# Fitting a nanobody to the charged helices of Mini-ribonuclease 3

How does a binder grip a small hydrophobic patch surrounded by charges of both signs? This largely helical site on Mini-ribonuclease 3 poses that problem: covering the patch also takes water away from polar neighbors, which then need new partners.

The target sequence: MEESLGCFKEALRLKEADPASYSPLVLAYLGDAVYELAIRTLVVNEGNRQVNKMHKESASLVKAGTQMEFLLAIEDELTEEEKSVYRRGRNAKSVTMAKHATMKEYRMATGFEALIGYLYLQGRLERLAELLGLGLDRLGKWKDGEGAKPLKNAEDSRAQEPENTEQAGE

The starting nanobody, numbered sequentially rather than by an antibody scheme: QVQLQESGGGLVQAGGSLRLSCVASGRTDGIDFWVWFRQAPGKERKFVAAIVDEITAYAESVKGRFTISRDNAKNTVHLQMNSLKPEDTAVYYCHSALDKTSGSYWGKGTQVTVSS

Predicted starting complex, target first:
């Protein structure tokens, strides 16, 4: 499997760039598309159906409210690096978002998308898939009612028990 | 330093109700979100409910039966659990984080046992 954007990098002549150097809003811009691609892949995998029906399923999974639920459902399994990325996206100021009354929902969704974009640009597709499967499982969003199990390697990828990680200790 | 402490667990018959509480103490300025997770013995931890300001989210398995709410004056979040089922049996954990640090906090958990 490609560990990164290898084929895109070659075909599109992409320059080398450190994903951590992008602003969180740029990461979210890309993460929006990556997340939607993953969700549409899931929906198409259920089989041929009318496109408008598939659109309704994917739309319900990609809307900001669902992205917020997703982030909160997986937050405990994120590494400190991953938490830093989504929090920067959540806290990023956007002029276009200043007028929304439910700003927390959109900010959390932006954080989620920033994380997705970050992992994608790092070429960490297995980690990305692991988190997507975990969130779908934990929210109960699988369509067949039995829910697909997370990848068996989730335990090998530093899945961990809850812990108090506050280091400022006061 | 933030400490979270759950209470309100216990033994209840199917169809019954329980109300869980989680109280935050210490330096609680800027709590960003509250989440309830639960974990049955030998099972993976599962998401139950979350609240961010006034916005709530629920796992599908508990929608319509559980309600999360918060009391900011007391730095407390509640989980009202109605129409309880044996599959709700688990240790329930409260989880939270501050909005300006990378730290996150967990309570020690409270046991909920639902008998048929």
């Amino acid at each position: 499997m490609e560990e990164s954007l290898g084929c895109f990098k070659e075909a599109l002549r992409l320059k080398e760039a450190d994903p951590a150097s992008y602003s969180p809003l740029v990461l979210a811009y890309l993460g929006d598309a990556v997340y939607e691609l993953a969700i549409r892949t899931l929906v198409v995998n259920e089989g041929n159906r009318q496109v408008n029906k598939m659109h309704k399923e994917s739309a319900s999974l990609v809307k900001a409210g669902t992205q917020m639920e997703f982030l909160l459902a997986i937050e405990d399994e994120l590494t400190e690096e991953e938490k830093s990325v989504y929090r920067r996206g959540r806290n990023a100021k956007s002029v276009t978002m200043a007028k929304h009354a439910t700003m927390k929902e959109y900010r959390m969704a932006t954080g989620f998308e920033a994380l997705i974009g970050y992992l994608y640009l790092q070429g960490r597709l297995e980690r990305l898939a692991e988190l997507l499967g975990l969130g779908l499982d934990r929210l109960g969003k699988w369509k067949d009612g039995e829910g697909a199990k997370p990848l068996k390697n989730a335990e090998d990828s530093r899945a961990q028990e809850p812990e108090n990680t506050e280091q400022a200790g006061e | 330093q933030v400490q979270l402490q759950e209470s309100g667990g216990g033994l209840v018959q199917a169809g019954g109700s329980l109300r869980l509480s989680c109280v935050a103490s210490g330096r609680t300025d800027g709590i960003d979100f509250w989440v309830w997770f639960r974990q049955a013995p030998g099972k993976e931890r599962k998401f139950v409910a979350a609240i961010v300001d006034e916005i709530t989210a629920y796992a599908e398995s508990v929608k319509g039966r559980f309600t999360i709410s918060r009391d900011n004056a007391k730095n407390t979040v509640h989980l009202q659990m109605n129409s309880l089922k044996p599959e709700d049996t688990a240790v329930y954990y409260c989880h939270s984080a501050l909005d300006k640090t990378s730290g996150s906090y967990w309570g020690k958990g409270t046991q909920v046992t639902v008998s048929s």

Every structure here is modeled, and every binding outcome is computed rather than measured.

Initially, the binder's F33, F47, A50 and V52 gather around target L72. Binder D32 forms salt bridges with target R90 and K104, while the backbone of the third binding loop, CDR3, hydrogen-bonds to target R87 and R90. Each mutant is built on and compared with the best design so far, called the reference. Mutations always belong to the binder.

## 1. A50→V + S102→E

What would you expect A50→V + S102→E to do to binding? The prediction is that it weakens.

The nanobody docks differently. In CDR2, A50 rested on target L72, whereas valine only grazes target S84 and R88. In CDR3, position 102 loses its backbone hydrogen bond to target R87. Either added bulk or added charge could be responsible.

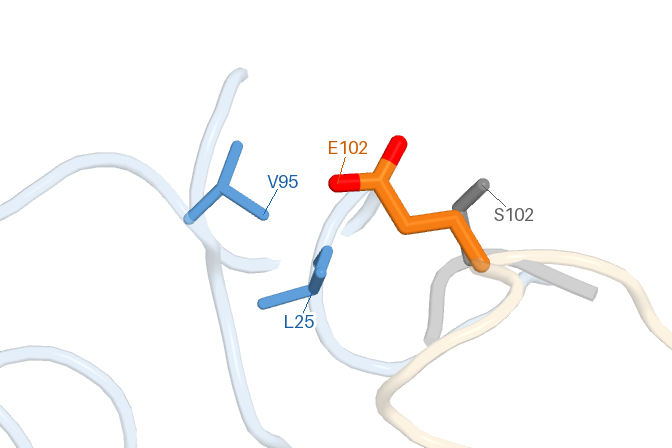
S102→E near target L25 and V95, with the old binder laid onto the new pose; old side chains are gray, new ones orange and target residues blue. The close-ups each come from a single predicted structure, whose polar contacts are dashed; a bond that most other predictions lack is treated as absent in the text.

## 2. F33→M + D99→R

Relative to the reference, should F33→M + D99→R raise or lower binding? Lower it sharply, the model predicts.

F33 in CDR1 lay against target L72 and E75, and the backbone of binder D99 bonded to target R90. The mutant has no reliable placement. Losing a flat ring could hurt, as could bringing one arginine toward another.

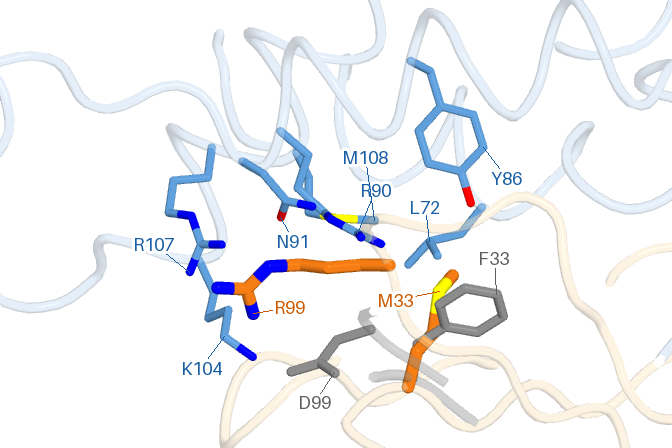
F33→M and D99→R laid onto the earlier pose, with target L72, Y86, R90 and K104.

## 3. K100→D + S102→T

How would K100→D + S102→T change engagement with the target? It greatly strengthens predicted engagement, and this mutant becomes the reference.

Binder S102 offered a backbone bond to target R87. Threonine, with its extra methyl group, instead nestles against target E80 and K83 and hydrogen-bonds to both, using its backbone for K83. Elsewhere, binder V35 reaches target L72, binder V52 reaches target M108, and binder S104 bonds to target E75.

Position 100 has no stable contact before or after, though an acid may suit the nearby target arginines better than lysine does. Neither mutation can take sole credit.

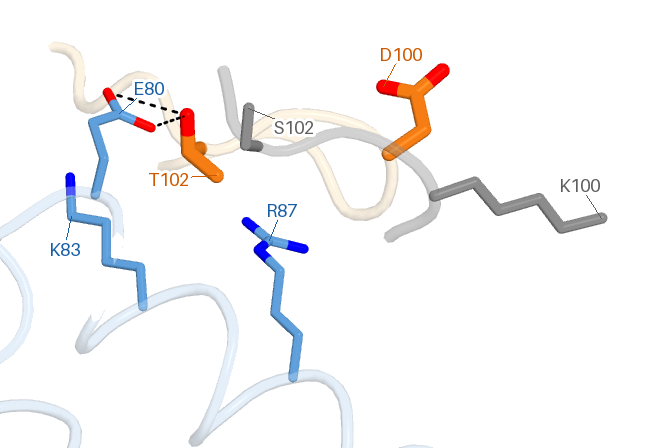
K100→D and S102→T with target E80, K83 and R87.

## 4. Y58→W + H95→P

Which way does Y58→W + H95→P shift affinity? Steeply downward, by prediction.

Binder Y58 only brushed target E69, but H95, at the base of CDR3, hydrogen-bonded to target E75. No convincing complex emerges. Proline cannot supply that bond and may distort the backbone, although the bulky tryptophan could contribute.

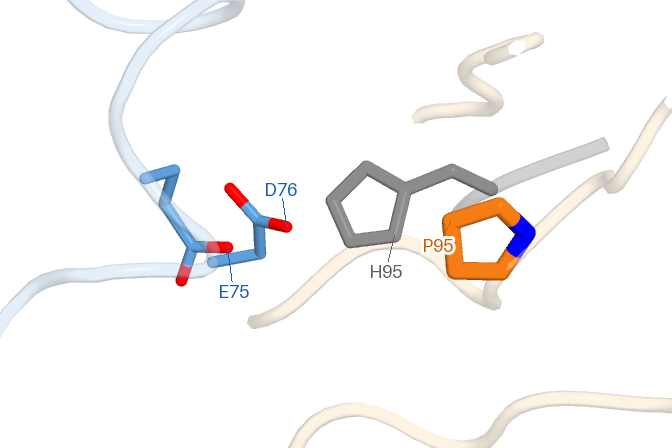
H95→P with target E75 and D76.

## 5. D100→Y + S104→K

What, if anything, should D100→Y + S104→K do to binding? Expect it to weaken considerably.

Binder S104 hydrogen-bonded to target E75 and K83. Lysine reaches the backbone of target D76 instead, and its charge sits near K83, a plausible source of repulsion. The new tyrosine scarcely meets target R87, and binder D32 loses its salt bridge to target R90.

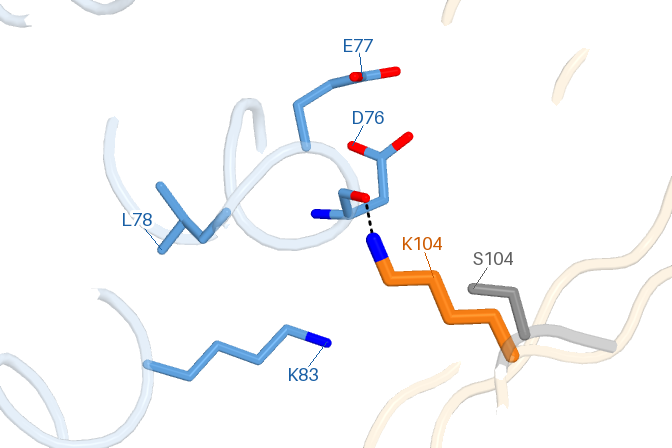
S104→K with target D76, E77, L78 and K83, the old binder laid onto the new pose.

## 6. A97→F + S104→G

Would A97→F + S104→G raise or lower binding? It lowers predicted binding by a wide margin.

The model finds no trustworthy pose. Binder A97 just reached target E75, where a phenyl ring may not fit. Glycine removes the hydroxyl that served target E75 and K83, and may loosen CDR3.

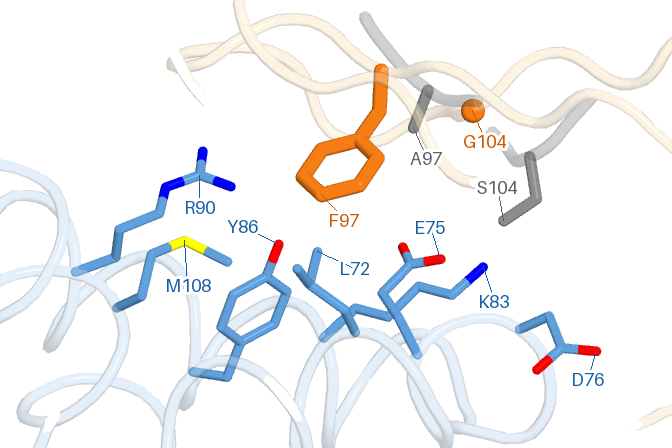
A97→F and S104→G with target E75, D76, K83 and Y86.

## 7. D53→L + L98→F

How does engagement respond to D53→L + L98→F? It weakens in the model.

In CDR2, leucine leans on target K104, which aspartate only skimmed. Position 98 stays at the fringe of target R87. The contacts do not readily explain the decline, though removing an acid near a lysine may cost more than the packing returns.

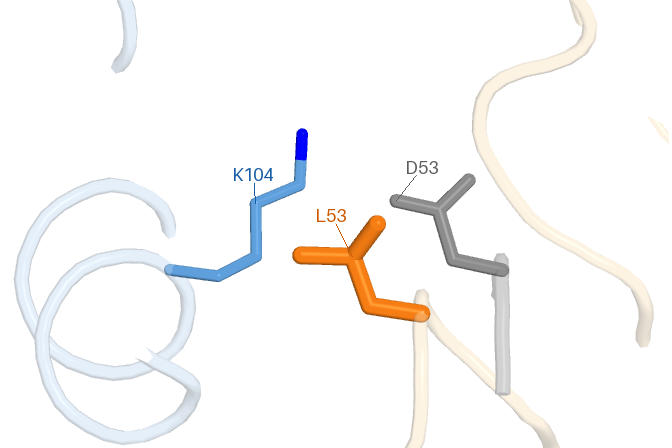
D53→L beside target K104.

## 8. F33→L + T101→N

In which direction does F33→L + T101→N move affinity? Downward, with a large predicted drop.

Binder L33 keeps contact with target E75 but lets go of L72, as does binder V35. Asparagine replaces a backbone bond to target R87 with a side-chain bond and lies against target K83 and R87. Those additions apparently cannot offset the changes around L72 and binder D32's lost salt bridge to target K104.

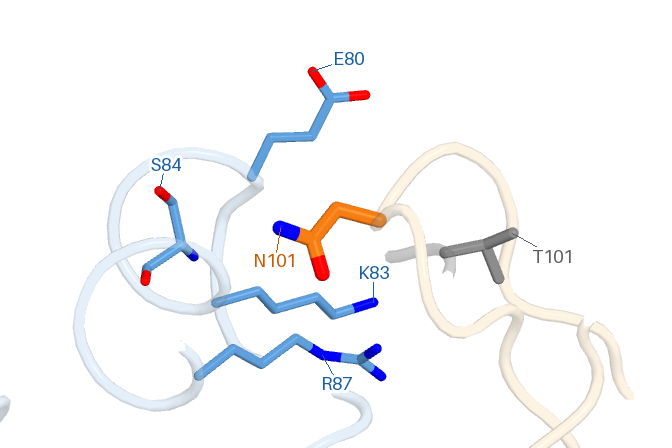
T101→N with target E80, K83, S84 and R87.

## 9. Y58→N

What would you expect Y58→N to do to binding? Probably nothing: the prediction is about level, so the reference stays.

Either side chain only brushes target E69. Binder V52 slips off target M108 without evident cost. The ring at this CDR2 position seems to contribute little.

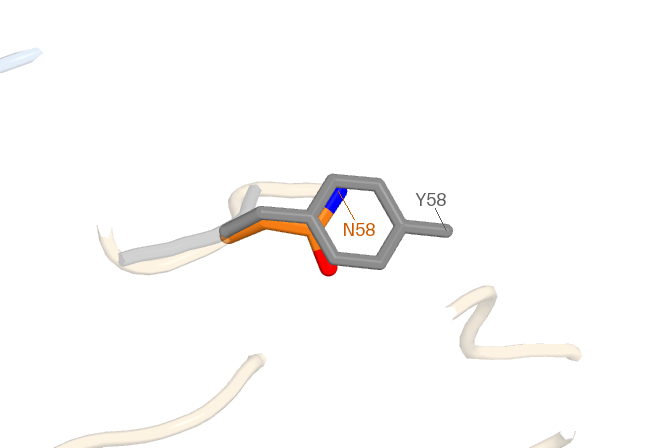
Y58→N, with no target residue close enough to draw.

## 10. I55→Y + A97→N

Against the reference, does I55→Y + A97→N raise or lower binding? It is expected to lower it.

Tyrosine covers target M68 and E105, as isoleucine did. Asparagine turns a marginal contact with target E75 into a hydrogen bond, but binder S104 loses its own bond to that glutamate. The new bond may merely displace an existing one.

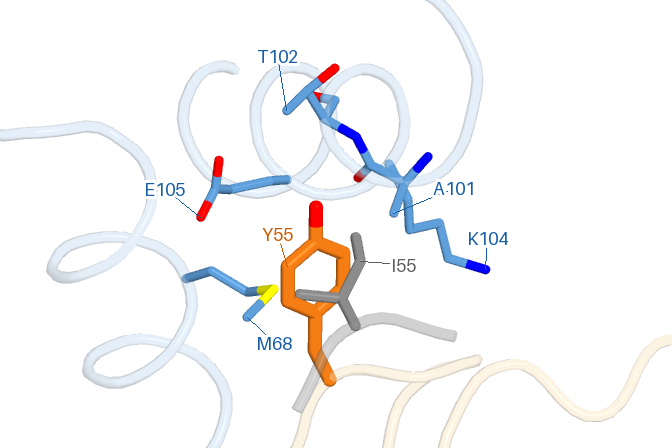
I55→Y with target M68, K104 and E105.

## 11. V35→P + L98→D

How would V35→P + L98→D alter engagement? Computed engagement becomes far weaker.

Binder V35 touched target L72, while binder L98 hardly reached target R87. With no dependable pose, the cause is uncertain, but proline lacks a backbone NH and could disturb the strand facing the hydrophobic patch.

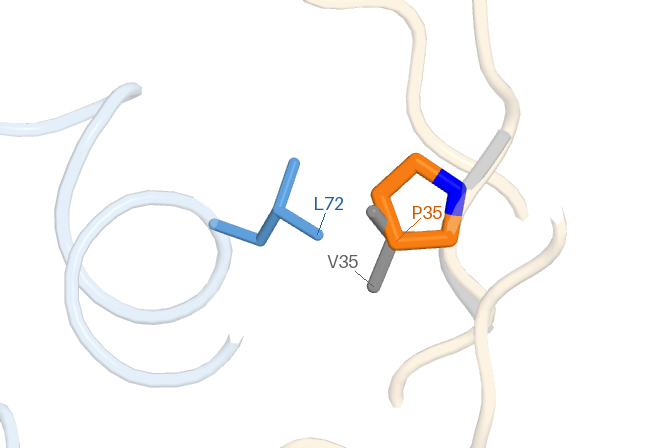
V35→P laid onto the earlier pose, beside target L72.

## 12. F33→L + V52→D

Which way should F33→L + V52→D push affinity? Far downward, according to the prediction.

Both original residues contacted target L72, and binder V52 also lay against target K104 and M108. The mutant cannot be placed with confidence. Burying aspartate among nonpolar groups is generally costly, and losing the ring may compound that.

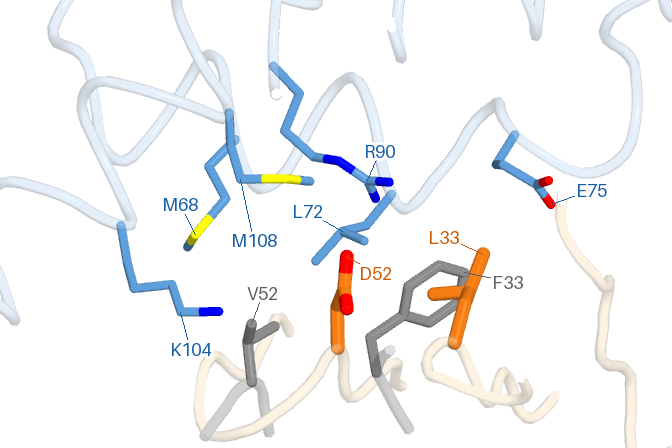
F33→L and V52→D with target M68, L72, K104 and M108.

## 13. A59→V + S104→H

What is A59→V + S104→H likely to do to binding? Weaken it, the model suggests.

Position 59 remains barely within reach of target L139. Histidine presses against target E75, D76 and K83 but lacks serine's hydrogen bonds, and binder D99 loses its backbone bond to target R90. Bulk looks like a poor substitute for a well-placed hydroxyl.

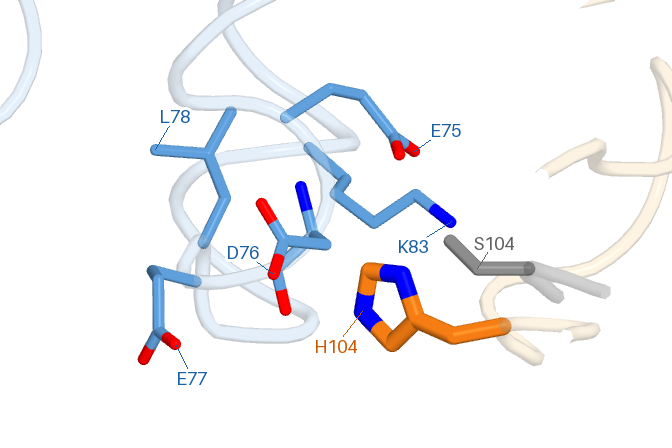
S104→H with target E75, D76 and K83.

## 14. D53→N

Should D53→N raise or lower binding? The computed answer is lower.

Asparagine keeps roughly the same shape without the charge, and likewise only skims target K104. Yet the pose shifts, separating binder V52 from target M108 and breaking the bond from binder S104 to target E75. The acid may help position CDR2 through longer-range attraction.

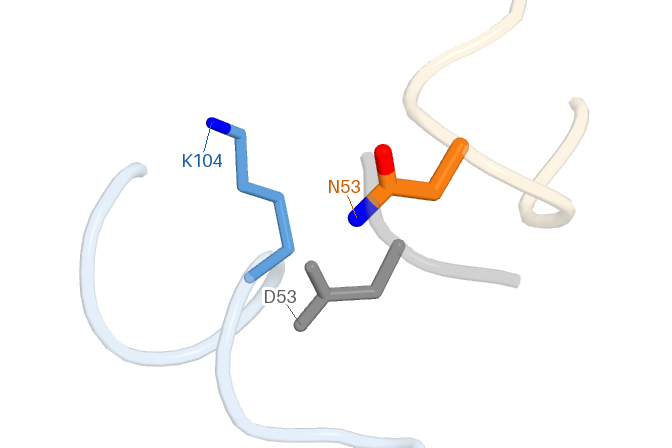
D53→N beside target K104.

## 15. D100→Q + T102→V

How does D100→Q + T102→V affect engagement? It is predicted to weaken it.

Valine resembles threonine with a methyl in place of the hydroxyl. It still touches target E80 but cannot make the same hydrogen bond, while its backbone bonds to target K83 and R87. This suggests the hydroxyl matters, although position 100, still without a stable partner, also loses its charge.

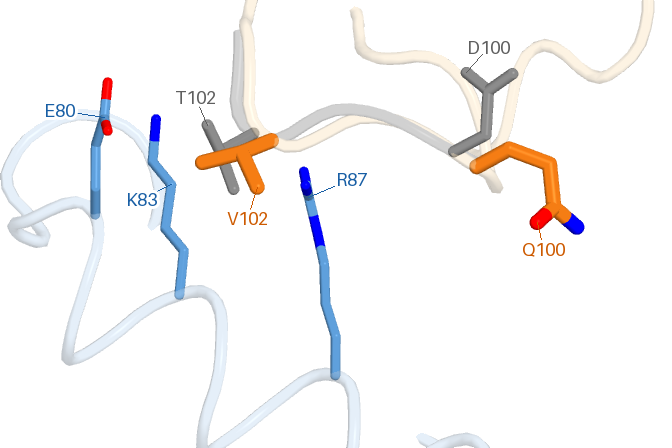
D100→Q and T102→V with target E80, K83 and R87.

## 16. F33→L + D100→G

Where does F33→L + D100→G send affinity? Sharply downward in the model.

Again, binder positions 33 and 35 lose target L72, and binder D32 loses its salt bridge to target K104. Glycine adds only a glancing contact with target R87. Every mutant carrying F33→L fares much worse, which implicates the lost ring, though that mutation never appears alone.

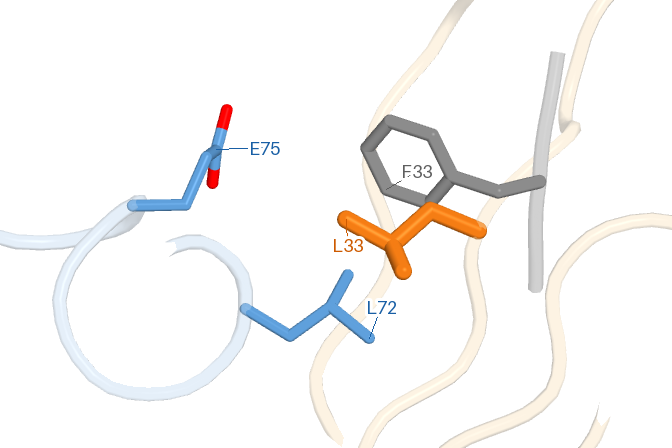
F33→L with target L72 and E75.

## 17. D32→E

What would you expect D32→E to do to binding? It is predicted to strengthen it, and the mutant becomes the reference.

This CDR1 acid gives up its salt bridge to target K104 but keeps the one to R90. It now also lies along target R90 and hydrogen-bonds to target Y86, and the backbone of binder D100 gains a bond to target R87. The extra methylene probably gives the same charge a more useful reach.

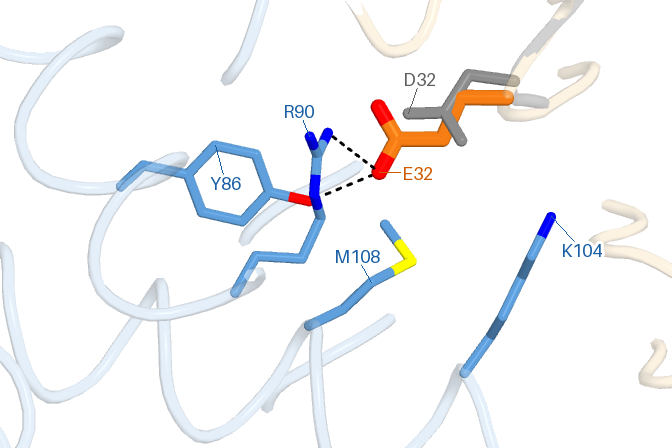
D32→E with target Y86, R90, K104 and M108.

## 18. T56→L + A57→S

Relative to the reference, would T56→L + A57→S raise or lower binding? Raise it, the model predicts, and both mutations are kept.

Serine preserves alanine's contact with target E69 and adds a hydrogen bond, while position 56 still has no steady partner. The pose shifts, bringing binder E32 against target K104, and binder R45 and Y93 against target P162. The hydroxyl is a plausible cause, but leucine may act indirectly.

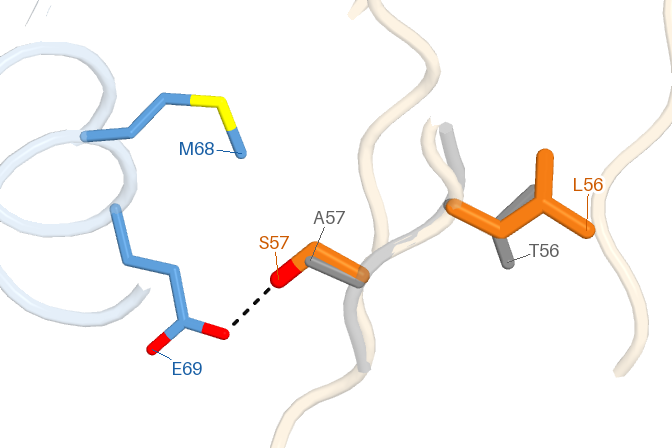
T56→L and A57→S with target M68 and E69, the old binder laid onto the new pose.

## What this target wants

The best design carries D32→E + T56→L + A57→S + K100→D + S102→T. Its interface is modeled with confidence, and its predicted binding is far better than the starting nanobody's.

Its sequence: QVQLQESGGGLVQAGGSLRLSCVASGRTDGIEFWVWFRQAPGKERKFVAAIVDEILSYAESVKGRFTISRDNAKNTVHLQMNSLKPEDTAVYYCHSALDDTTGSYWGKGTQVTVSS

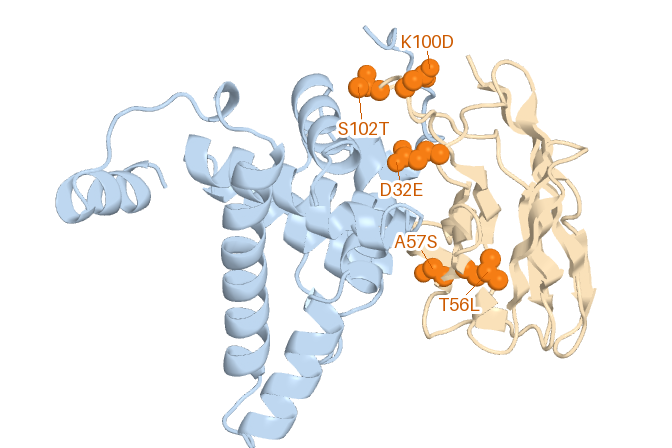
The final complex, with the target pale blue, the binder pale orange and side chains that differ from the start as orange spheres.

The predictions favor a nonpolar cover over target L72, supplied by binder F33, V35, F47 and V52, preferably with an aromatic ring at 33. Alongside it, the binder's framework residues R45 and K46 pair with target D76 and D137, though no mutant tests them.

Around that center, they favor small hydroxyl side chains: binder T102 for target E80, binder S104 for target E75, and binder S57 for target E69. These preferences are inferred from paired mutations. Single mutations give firmer support to the binder's acids: glutamate over aspartate at 32, facing target Y86 and R90, and aspartate over asparagine at 53, near target K104.

In the binder, the predictions argue against charge at 52, proline at 35 or 95, and lysine, histidine or glycine at 104, each seen alongside another mutation. Overall, they favor keeping the hydrophobic center covered and meeting the surrounding charges with polar side chains of suitable length.